Changing a minibinder for the Myroides heat-inducible protein

Target, the heat-inducible protein from Myroides: MYISKKNMKKITLIVALAIATVSCNSKKETATPQDQTATEQVAATNAALVGTVWKLTEVNNQAITLDKDFPKEPQLTFNPDHSVNGNLGCNGFGASYESKDNTLTISQIASTQMACPNLEIEQKFIEVLTNSASFEIKATTLLLKNTKGEVLATLKAK
Starting binder, a minibinder of 65 residues: GYYPYPFPFYKPASEEARKELEKILKKYEKENGKPIEILEILEKENYYVAFFKYDGEYYRQIFRK

Structure prediction before any mutation:
Amino acid sequence: MYISKKNMKKITLIVALAIATVSCNSKKETATPQDQTATEQVAATNAALVGTVWKLTEVNNQAITLDKDFPKEPQLTFNPDHSVNGNLGCNGFGASYESKDNTLTISQIASTQMACPNLEIEQKFIEVLTNSASFEIKATTLLLKNTKGEVLATLKAK
Amino acid sequence: GYYPYPFPFYKPASEEARKELEKILKKYEKENGKPIEILEILEKENYYVAFFKYDGEYYRQIFRK
């Protein structure tokens, strides 16, 4: 049985992040600042993977539904330091990621373990993150895909 | 609210995997300076999940296979 050395190195950082809370920073400075005067037909600029707050909207091609009394939106942000953090539905989380071109690997997911009405969504989001192998961005939509290229989840830029 | 919550679709990790993950968590116990109380080490197809208590709070950590 083999355990990745990346997992061993990252656990100390992830535990500290889970303790410190989720709300670190975000940078949605300007809505969609592009000078498109010369490139109107090039189409809209895709949101960047890194730095965008991505809200989970669908898992396995089905829209998620949040409990009205616990409406914390499942979401995540990929950071320039190769960390990723967000909320799973009930719990905040931190993790590490690697990405090259359109590949994506998320590892070392750590979170608190609090029960709430959105646990089913949270478990589905965990499965999405652990099974993600690639991504595709179309304008403000992020698709997370498995090793077979099947779409696991759809997220939208906030 | 805090609660250790083993989901019914996990299974116990093999004894070999449990030993390895326990060693990893014990190393990080030293690095963090506070005890980690391991509650469960479970398994799914693509990952292990450890449930533990640290500094009065309940956590889970996922380890990819």

Nothing here was tested at the bench: the structures and every effect on binding are predictions from a model.

1. The starting binder is the current lead, and the first candidate changes a loop residue near its N-terminus, F9R. Does the binder now bind the target more or less avidly? Result: Less avidly, the model predicts, so the lead stays. In the lead, F9 lies against the target's Q123. R9 has no reliably modelled position, so its own contacts cannot be read. A plausible reason is that a charged, flexible chain is a poor substitute for a nonpolar ring here.

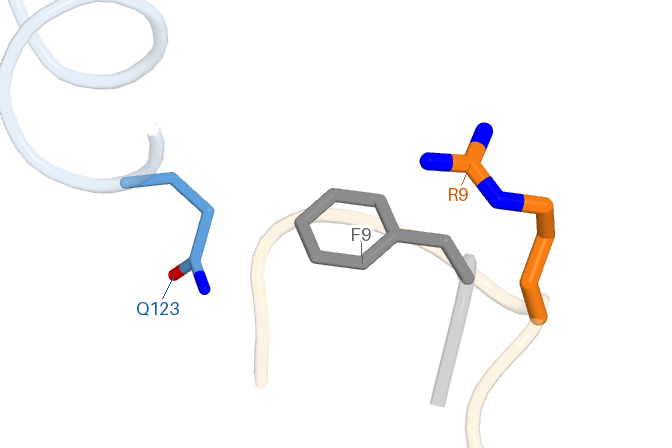
Close-up of F9R, with the old side chain in gray, the new one in orange and the target's Q123 in blue. Only one of the repeated predictions is pictured each time, with dashes for its possible hydrogen bonds; only those that persist from model to model count as bonds in the text.

2. Next comes R60Y, in the middle of the binder's third strand. What is the binding consequence for the target? Result: Strongly reduced binding, by prediction; the lead stays. R60 does several jobs at once: its backbone pairs with that of target S111, its side chain hydrogen-bonds to target S111 and Q113, and its positive charge forms a salt bridge with target E122. Y60 cannot be placed with confidence. Tyrosine carries no positive charge, so the salt bridge at least must go, which probably accounts for part of the loss.

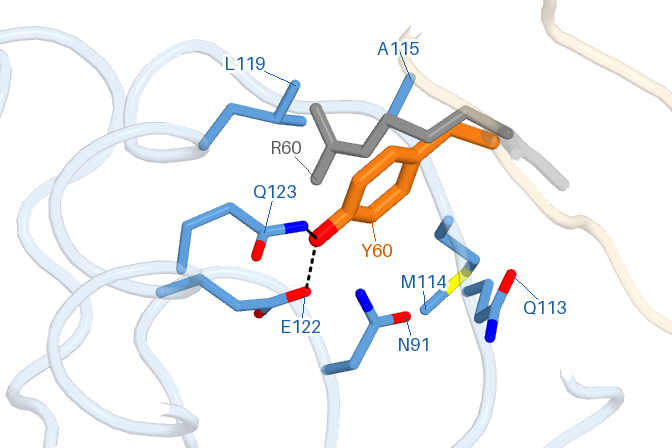
Close-up of R60Y, with target residues including S111's neighbour Q113, E122 and Q123.

3. The candidate G1A alters the very first residue, in a loop. Does the binder become less sticky toward the target? Result: No, about equally sticky in the model, and the lead is unchanged. G1 only just reaches target M114 and A115, while A1 gains backbone pairing with A115. The added methyl group is tiny, and the extra pairing brings no visible predicted benefit; the contacts do not say why.

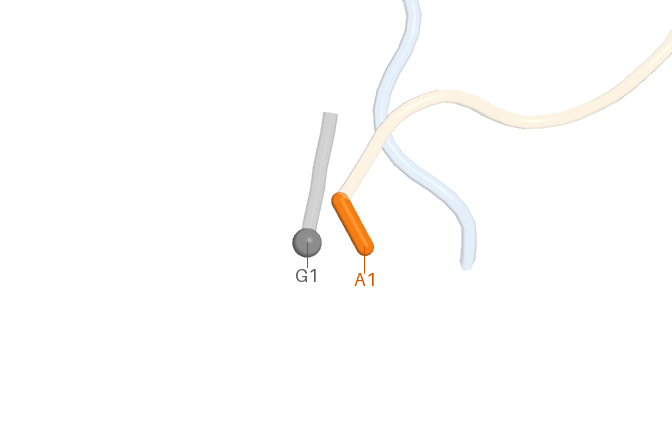
Close-up of G1A, where no target residue is close enough to be drawn.

4. Were the binder to carry F63Y, on the third strand, how would it fare relative to the current lead? Result: Likely on par, so the lead stays. F63 rests on target I11; Y63 keeps that contact and adds target I3. Elsewhere, I62 reaches target I126, and the side chain of R64 hydrogen-bonds to the backbone of target S132. Both residues are aromatic, which may be why the swap is tolerated.

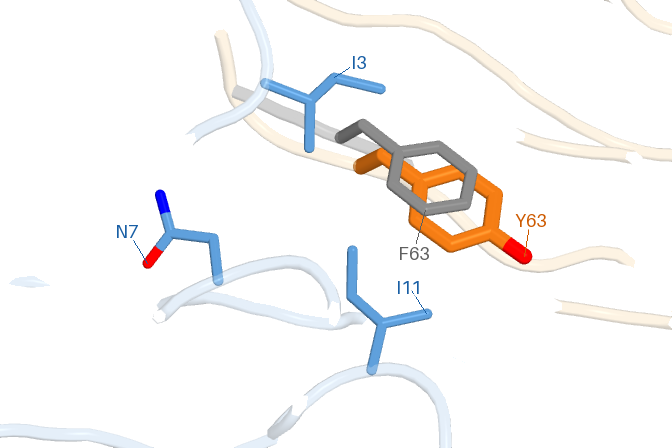
Close-up of F63Y, with target residues I3, N7 and I11.

5. Now Y3N, back in the N-terminal loop. After this change, is binding more or less avid? Result: Apparently neither; predicted binding looks unchanged, and the lead is kept. Y3 sits at the margin of target Q113. N3 gains backbone pairing with Q113, a further hydrogen bond from its backbone to that residue, and contact with target A115. Meanwhile I24, on the helix, loses target M8. That loss may offset some of the gain, but the contacts do not settle it.

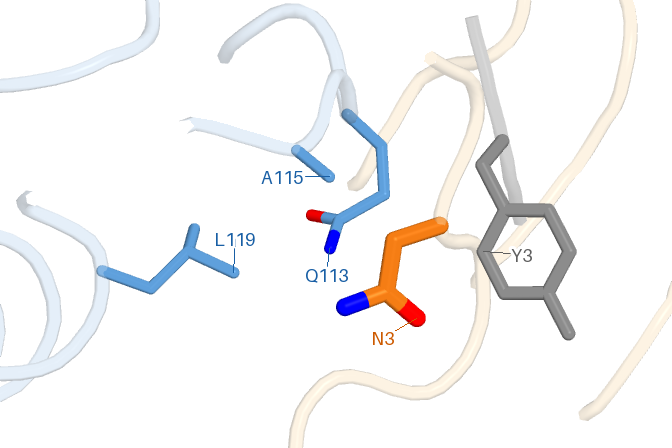
Close-up of Y3N, with target residues Q113, A115 and L119.

6. The candidate N32S shortens a polar side chain on the first helix. What happens to binding? Result: Essentially unaltered binding, according to the model; the lead stays. N32 only brushes target T12, and S32 has no lasting contact with the target. Y47, on the second strand, also loses a hydrogen bond to target Q123. Perhaps position 32 simply had little to lose.

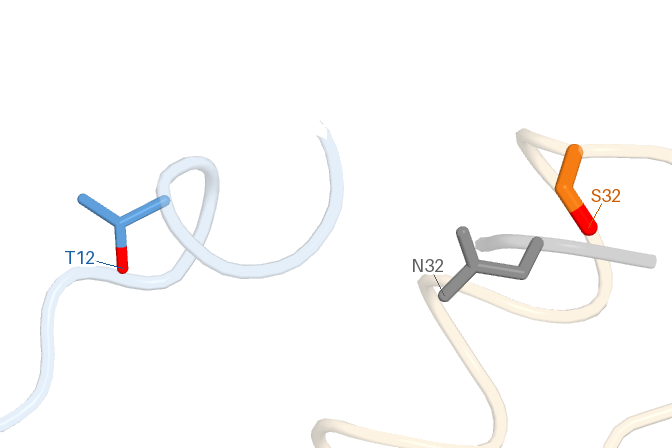
Close-up of N32S, with target residue T12.

7. The same position again, now with a large side chain: N32Y. Does the binder become less sticky? Result: No, roughly as sticky as before, by prediction, and the lead stands. This time the new side chain does find a partner, hydrogen-bonding to the backbone of target T12. But Y47 loses its hydrogen bond to target Q123, and Y54 loses target I19. Gain and losses may cancel.

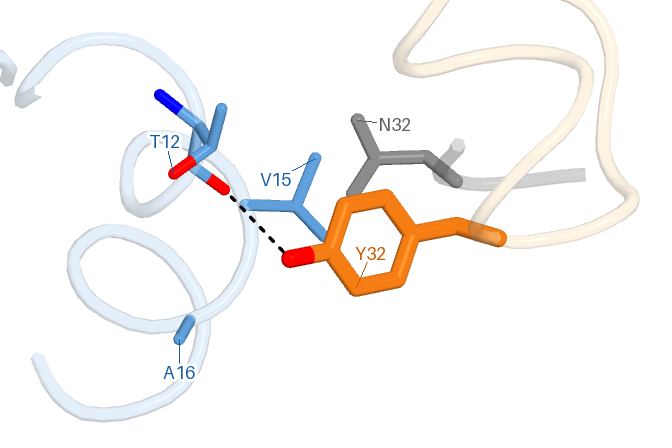
Close-up of N32Y, with target residues T12, V15 and A16.

8. In the N-terminal loop, P4A replaces a proline. How would this candidate fare against the current lead? Result: Likely much better, and P4A is carried forward as the new lead. P4 hardly meets target Q113. A4 pairs backbone to backbone with Q113, adds another backbone hydrogen bond to it, and lies against target Q113, A115 and L119. Y2 also gains backbone pairing with A115. Proline lacks the backbone hydrogen that alanine has, so removing it may let this stretch pair with the target.

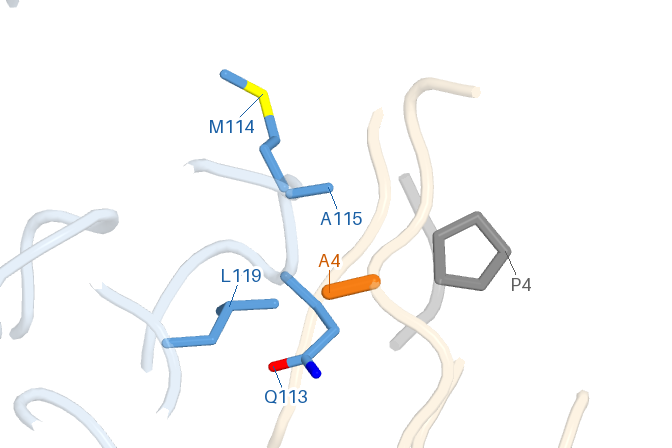
Close-up of P4A, with the old binder laid onto the new pose and target residues Q113, M114, A115 and L119.

9. Starting from P4A, the next candidate adds F7P, a few residues along the same loop. Is binding more or less avid? Result: More avid, the model suggests, so the lead now carries P4A+F7P. F7 had no stable contact with the target; P7 rests on target Q123. R60 also gains a side-chain hydrogen bond to the backbone of target T112, along with contact with Q113. Proline's rigidity may suit the loop here, though that is only an inference.

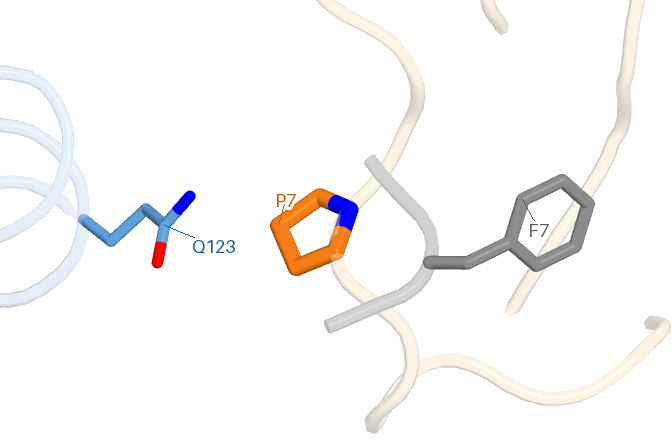
Close-up of F7P, with target residue Q123.

10. On the first helix, Y28R exchanges a ring for a long, positively charged chain. What is the consequence? Result: Enhanced binding, as predicted, and the lead becomes P4A+F7P+Y28R. In the previous lead Y28 is only marginally near target T12; R28 lies along target I14. The whole pose shifts, however. Y2 now touches target A115, F52 touches I14, and the backbone of D55 hydrogen-bonds to target K10, while L21 loses I3 and R60 loses its bond to the T112 backbone. The gain may owe more to this resettling than to R28's own contact.

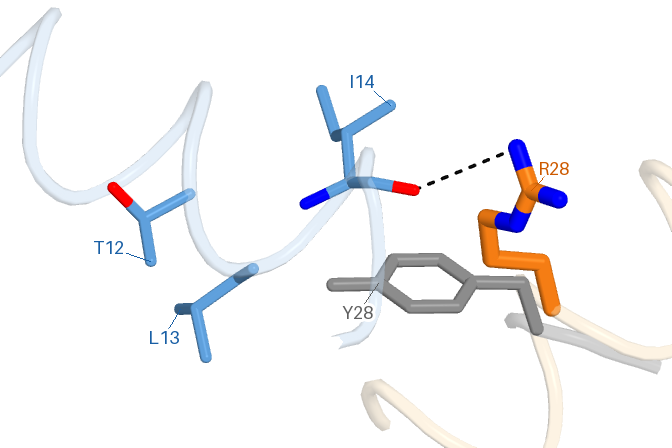
Close-up of Y28R, with target residues T12, L13 and I14.

11. On that lead, Y2E puts a negative charge near the N-terminus. Does the binder become less sticky? Result: No, about equally sticky in the model; the lead stays. Y2 pairs through its backbone with target A115 and also lies against it. E2 keeps the pairing and loses only the side-chain contact. The backbone link does not need a particular side chain, which may explain the tolerance.

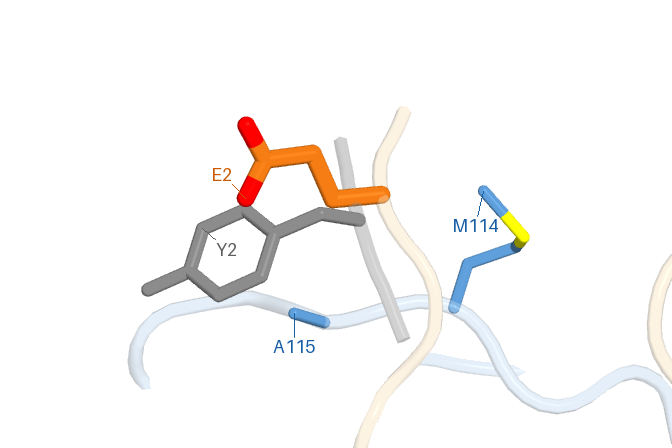
Close-up of Y2E, with target residues M114 and A115.

12. The candidate Y10F removes a single hydroxyl group, in the loop before the first helix. How would it fare? Result: Likely much worse than the current lead, which is kept. The direct contacts explain little: Y10 is only marginally near target E127, and F10 only marginally near Q123. N32 gains target L17 and I62 gains I126, but Y2 loses both pairing and contact with A115, and A4 loses its backbone pairing with Q113. Losing the polar hydroxyl may disturb the loop, with those pairings going as a result.

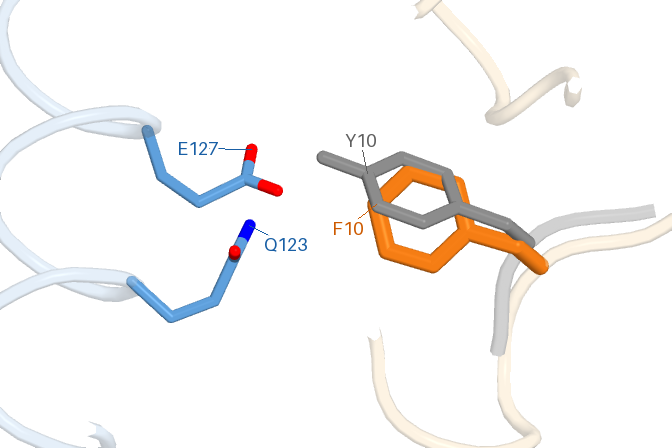
Close-up of Y10F, with target residues Q123 and E127.

13. On the third strand, Q61L trades a polar side chain for a greasy one. More avid, or less? Result: Apparently neither, by prediction, and the lead stays. Q61 touches target A110; L61 keeps that and adds I14. Y47 gains a hydrogen bond to target Q123 and R64 gains T130, while I62 loses T130. A nonpolar chain seems acceptable beside A110 and I14, but no better overall.

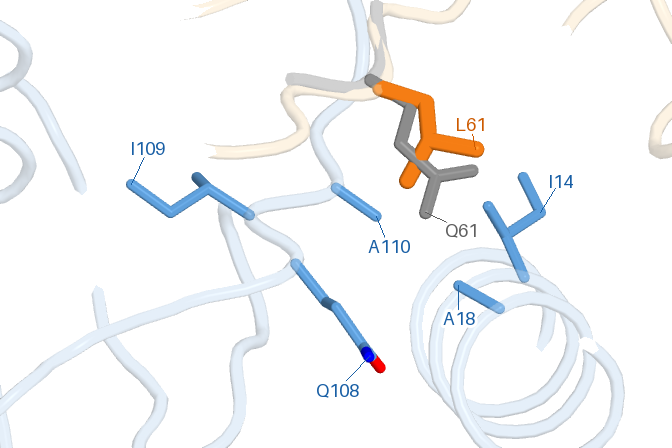
Close-up of Q61L, with target residues I14, A18, Q108, I109 and A110.

14. Position 4 returns, with A4L enlarging the alanine. What is the binding consequence? Result: Severely reduced binding in the model; the lead keeps A4. L4 retains both backbone hydrogen bonds to target Q113 and still touches Q113 and L119, but it loses A115. R64 gains T105, while R60 loses its hydrogen bond to Q113 and its contacts with Q113 and I126. Leucine's extra bulk may be crowding a spot that suits a small residue.

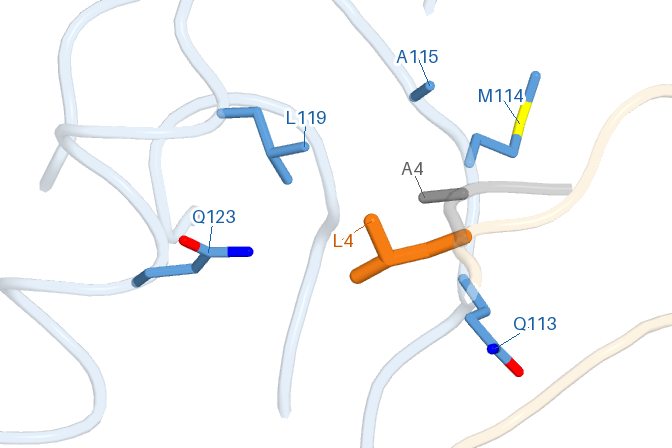
Close-up of A4L, with target residues Q113, M114, A115, L119 and Q123.

15. Y59I removes an aromatic ring from the third strand. Does the binder become less sticky? Result: Yes, far less sticky, the model predicts, so the lead stays. Y59 lies across target K10, I11, I14 and T112. I59 touches I19 instead, and its backbone hydrogen-bonds to Q113. The pose shifts: I62 gains I126, but Y2 loses its pairing and contact with A115, and A4 loses one backbone hydrogen bond to Q113. Isoleucine is greasy but has no ring or hydroxyl, so greasiness alone seems not to be enough.

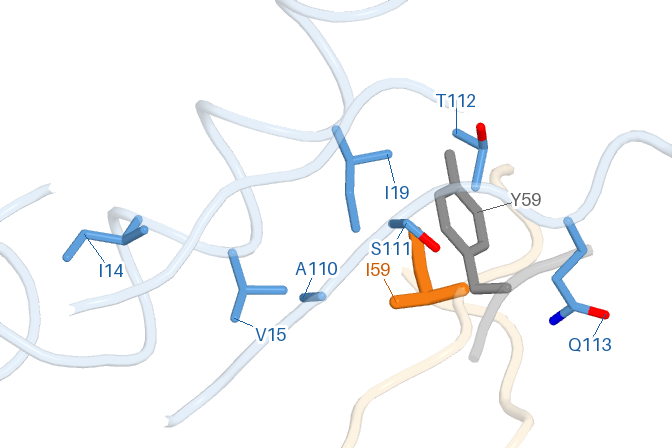
Close-up of Y59I, with target residues including I14, I19, T112 and Q113.

16. A smaller step on the same strand, I62V, trims one carbon. How would this candidate fare? Result: Likely worse than the current lead, which stands. V62 keeps the backbone pairing with target I109 and the contact with its side chain, but no longer reaches T130; R64 gains T105. The shorter side chain probably fills the space less well.

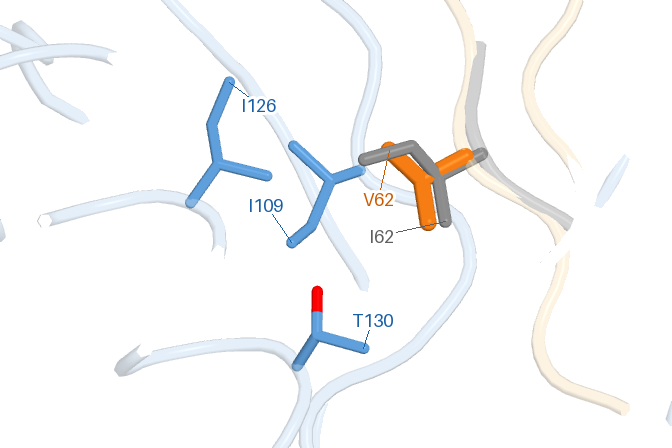
Close-up of I62V, with target residues I109, I126 and T130.

17. On the second strand, F51L swaps a ring for a branched chain. More avid, or less? Result: Less avid, it is predicted; the lead stays. Both F51 and L51 lie against target Q113. R60 gains a side-chain hydrogen bond to the T112 backbone, while N46 loses its hydrogen bond to target N131. The flat aromatic face may suit Q113 better, but the contacts leave that open.

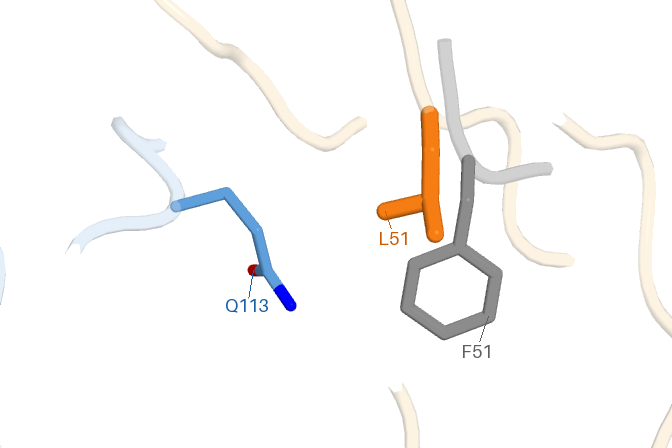
Close-up of F51L, with target residue Q113.

18. Position 59 once more, now with a negative charge: Y59D. What is the consequence for binding? Result: Greatly reduced binding, by prediction, and the lead is unchanged. D59 has no dependable modelled position, so its contacts cannot be compared with those of Y59 to K10, I11, I14 and T112. A small, charged side chain is probably a poor replacement for a ring beside two isoleucines, even with a lysine nearby.

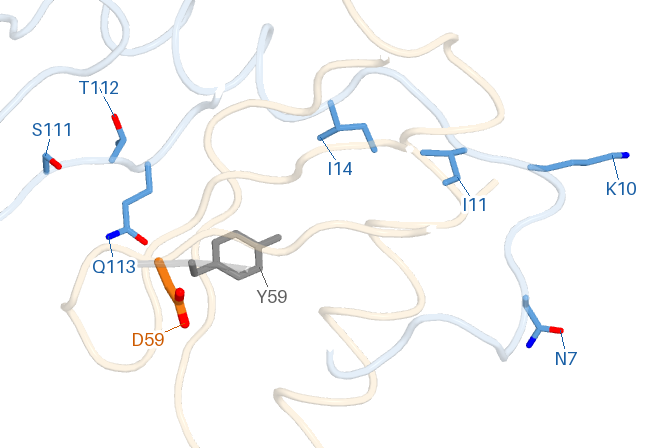
Close-up of Y59D, with target residues including K10, I11, I14 and T112.

The best design overall is therefore P4A+F7P+Y28R, predicted to bind far better than the starting binder.

Best design: GYYAYPPPFYKPASEEARKELEKILKKREKENGKPIEILEILEKENYYVAFFKYDGEYYRQIFRK

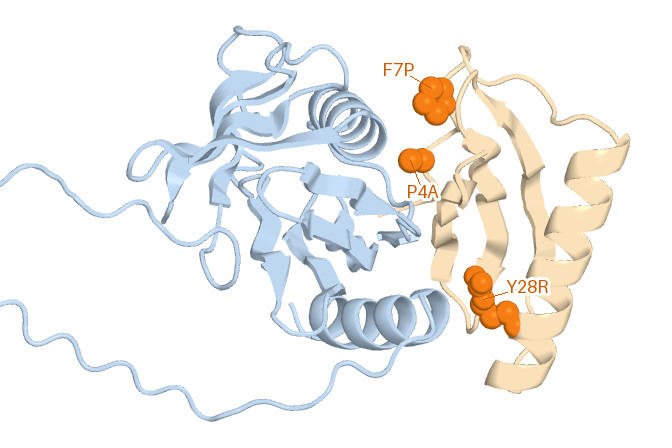
The whole complex, with the target in pale blue, the binder in pale orange and the side chains at positions 4, 7 and 28 as orange spheres.

What does this target want from a binder? The predictions favor a third strand that pairs with the target's S111 and I109 and carries the right side chains. Position 59 wants tyrosine over K10, I11, I14 and T112; neither isoleucine nor aspartate replaces it. Position 60 wants arginine, whose charge meets E122, and position 62 prefers isoleucine to the shorter valine. On the second strand, phenylalanine at 51 is favored over leucine against Q113.

The N-terminal loop matters just as much. Position 4 wants a small residue that can pair through its backbone with Q113: avoid proline, and avoid the bulk of leucine. Proline helps at position 7. Keep the aromatic ring at 9 rather than arginine, and the tyrosine at 10, even though its direct contacts are slim. Arginine at 28 is favored, though the shifted pose blurs the reason.

Positions 1, 2, 3, 32, 61 and 63 tolerated the changes tried, so they offer room to adjust other properties. Salt bridges from K44 to E127 and from D55 to K10 also appear in the best model, but no change tested them. A final caution: new contacts at positions 1, 3 and 32 brought no predicted gain, so counting contacts is no substitute for asking what each one replaces.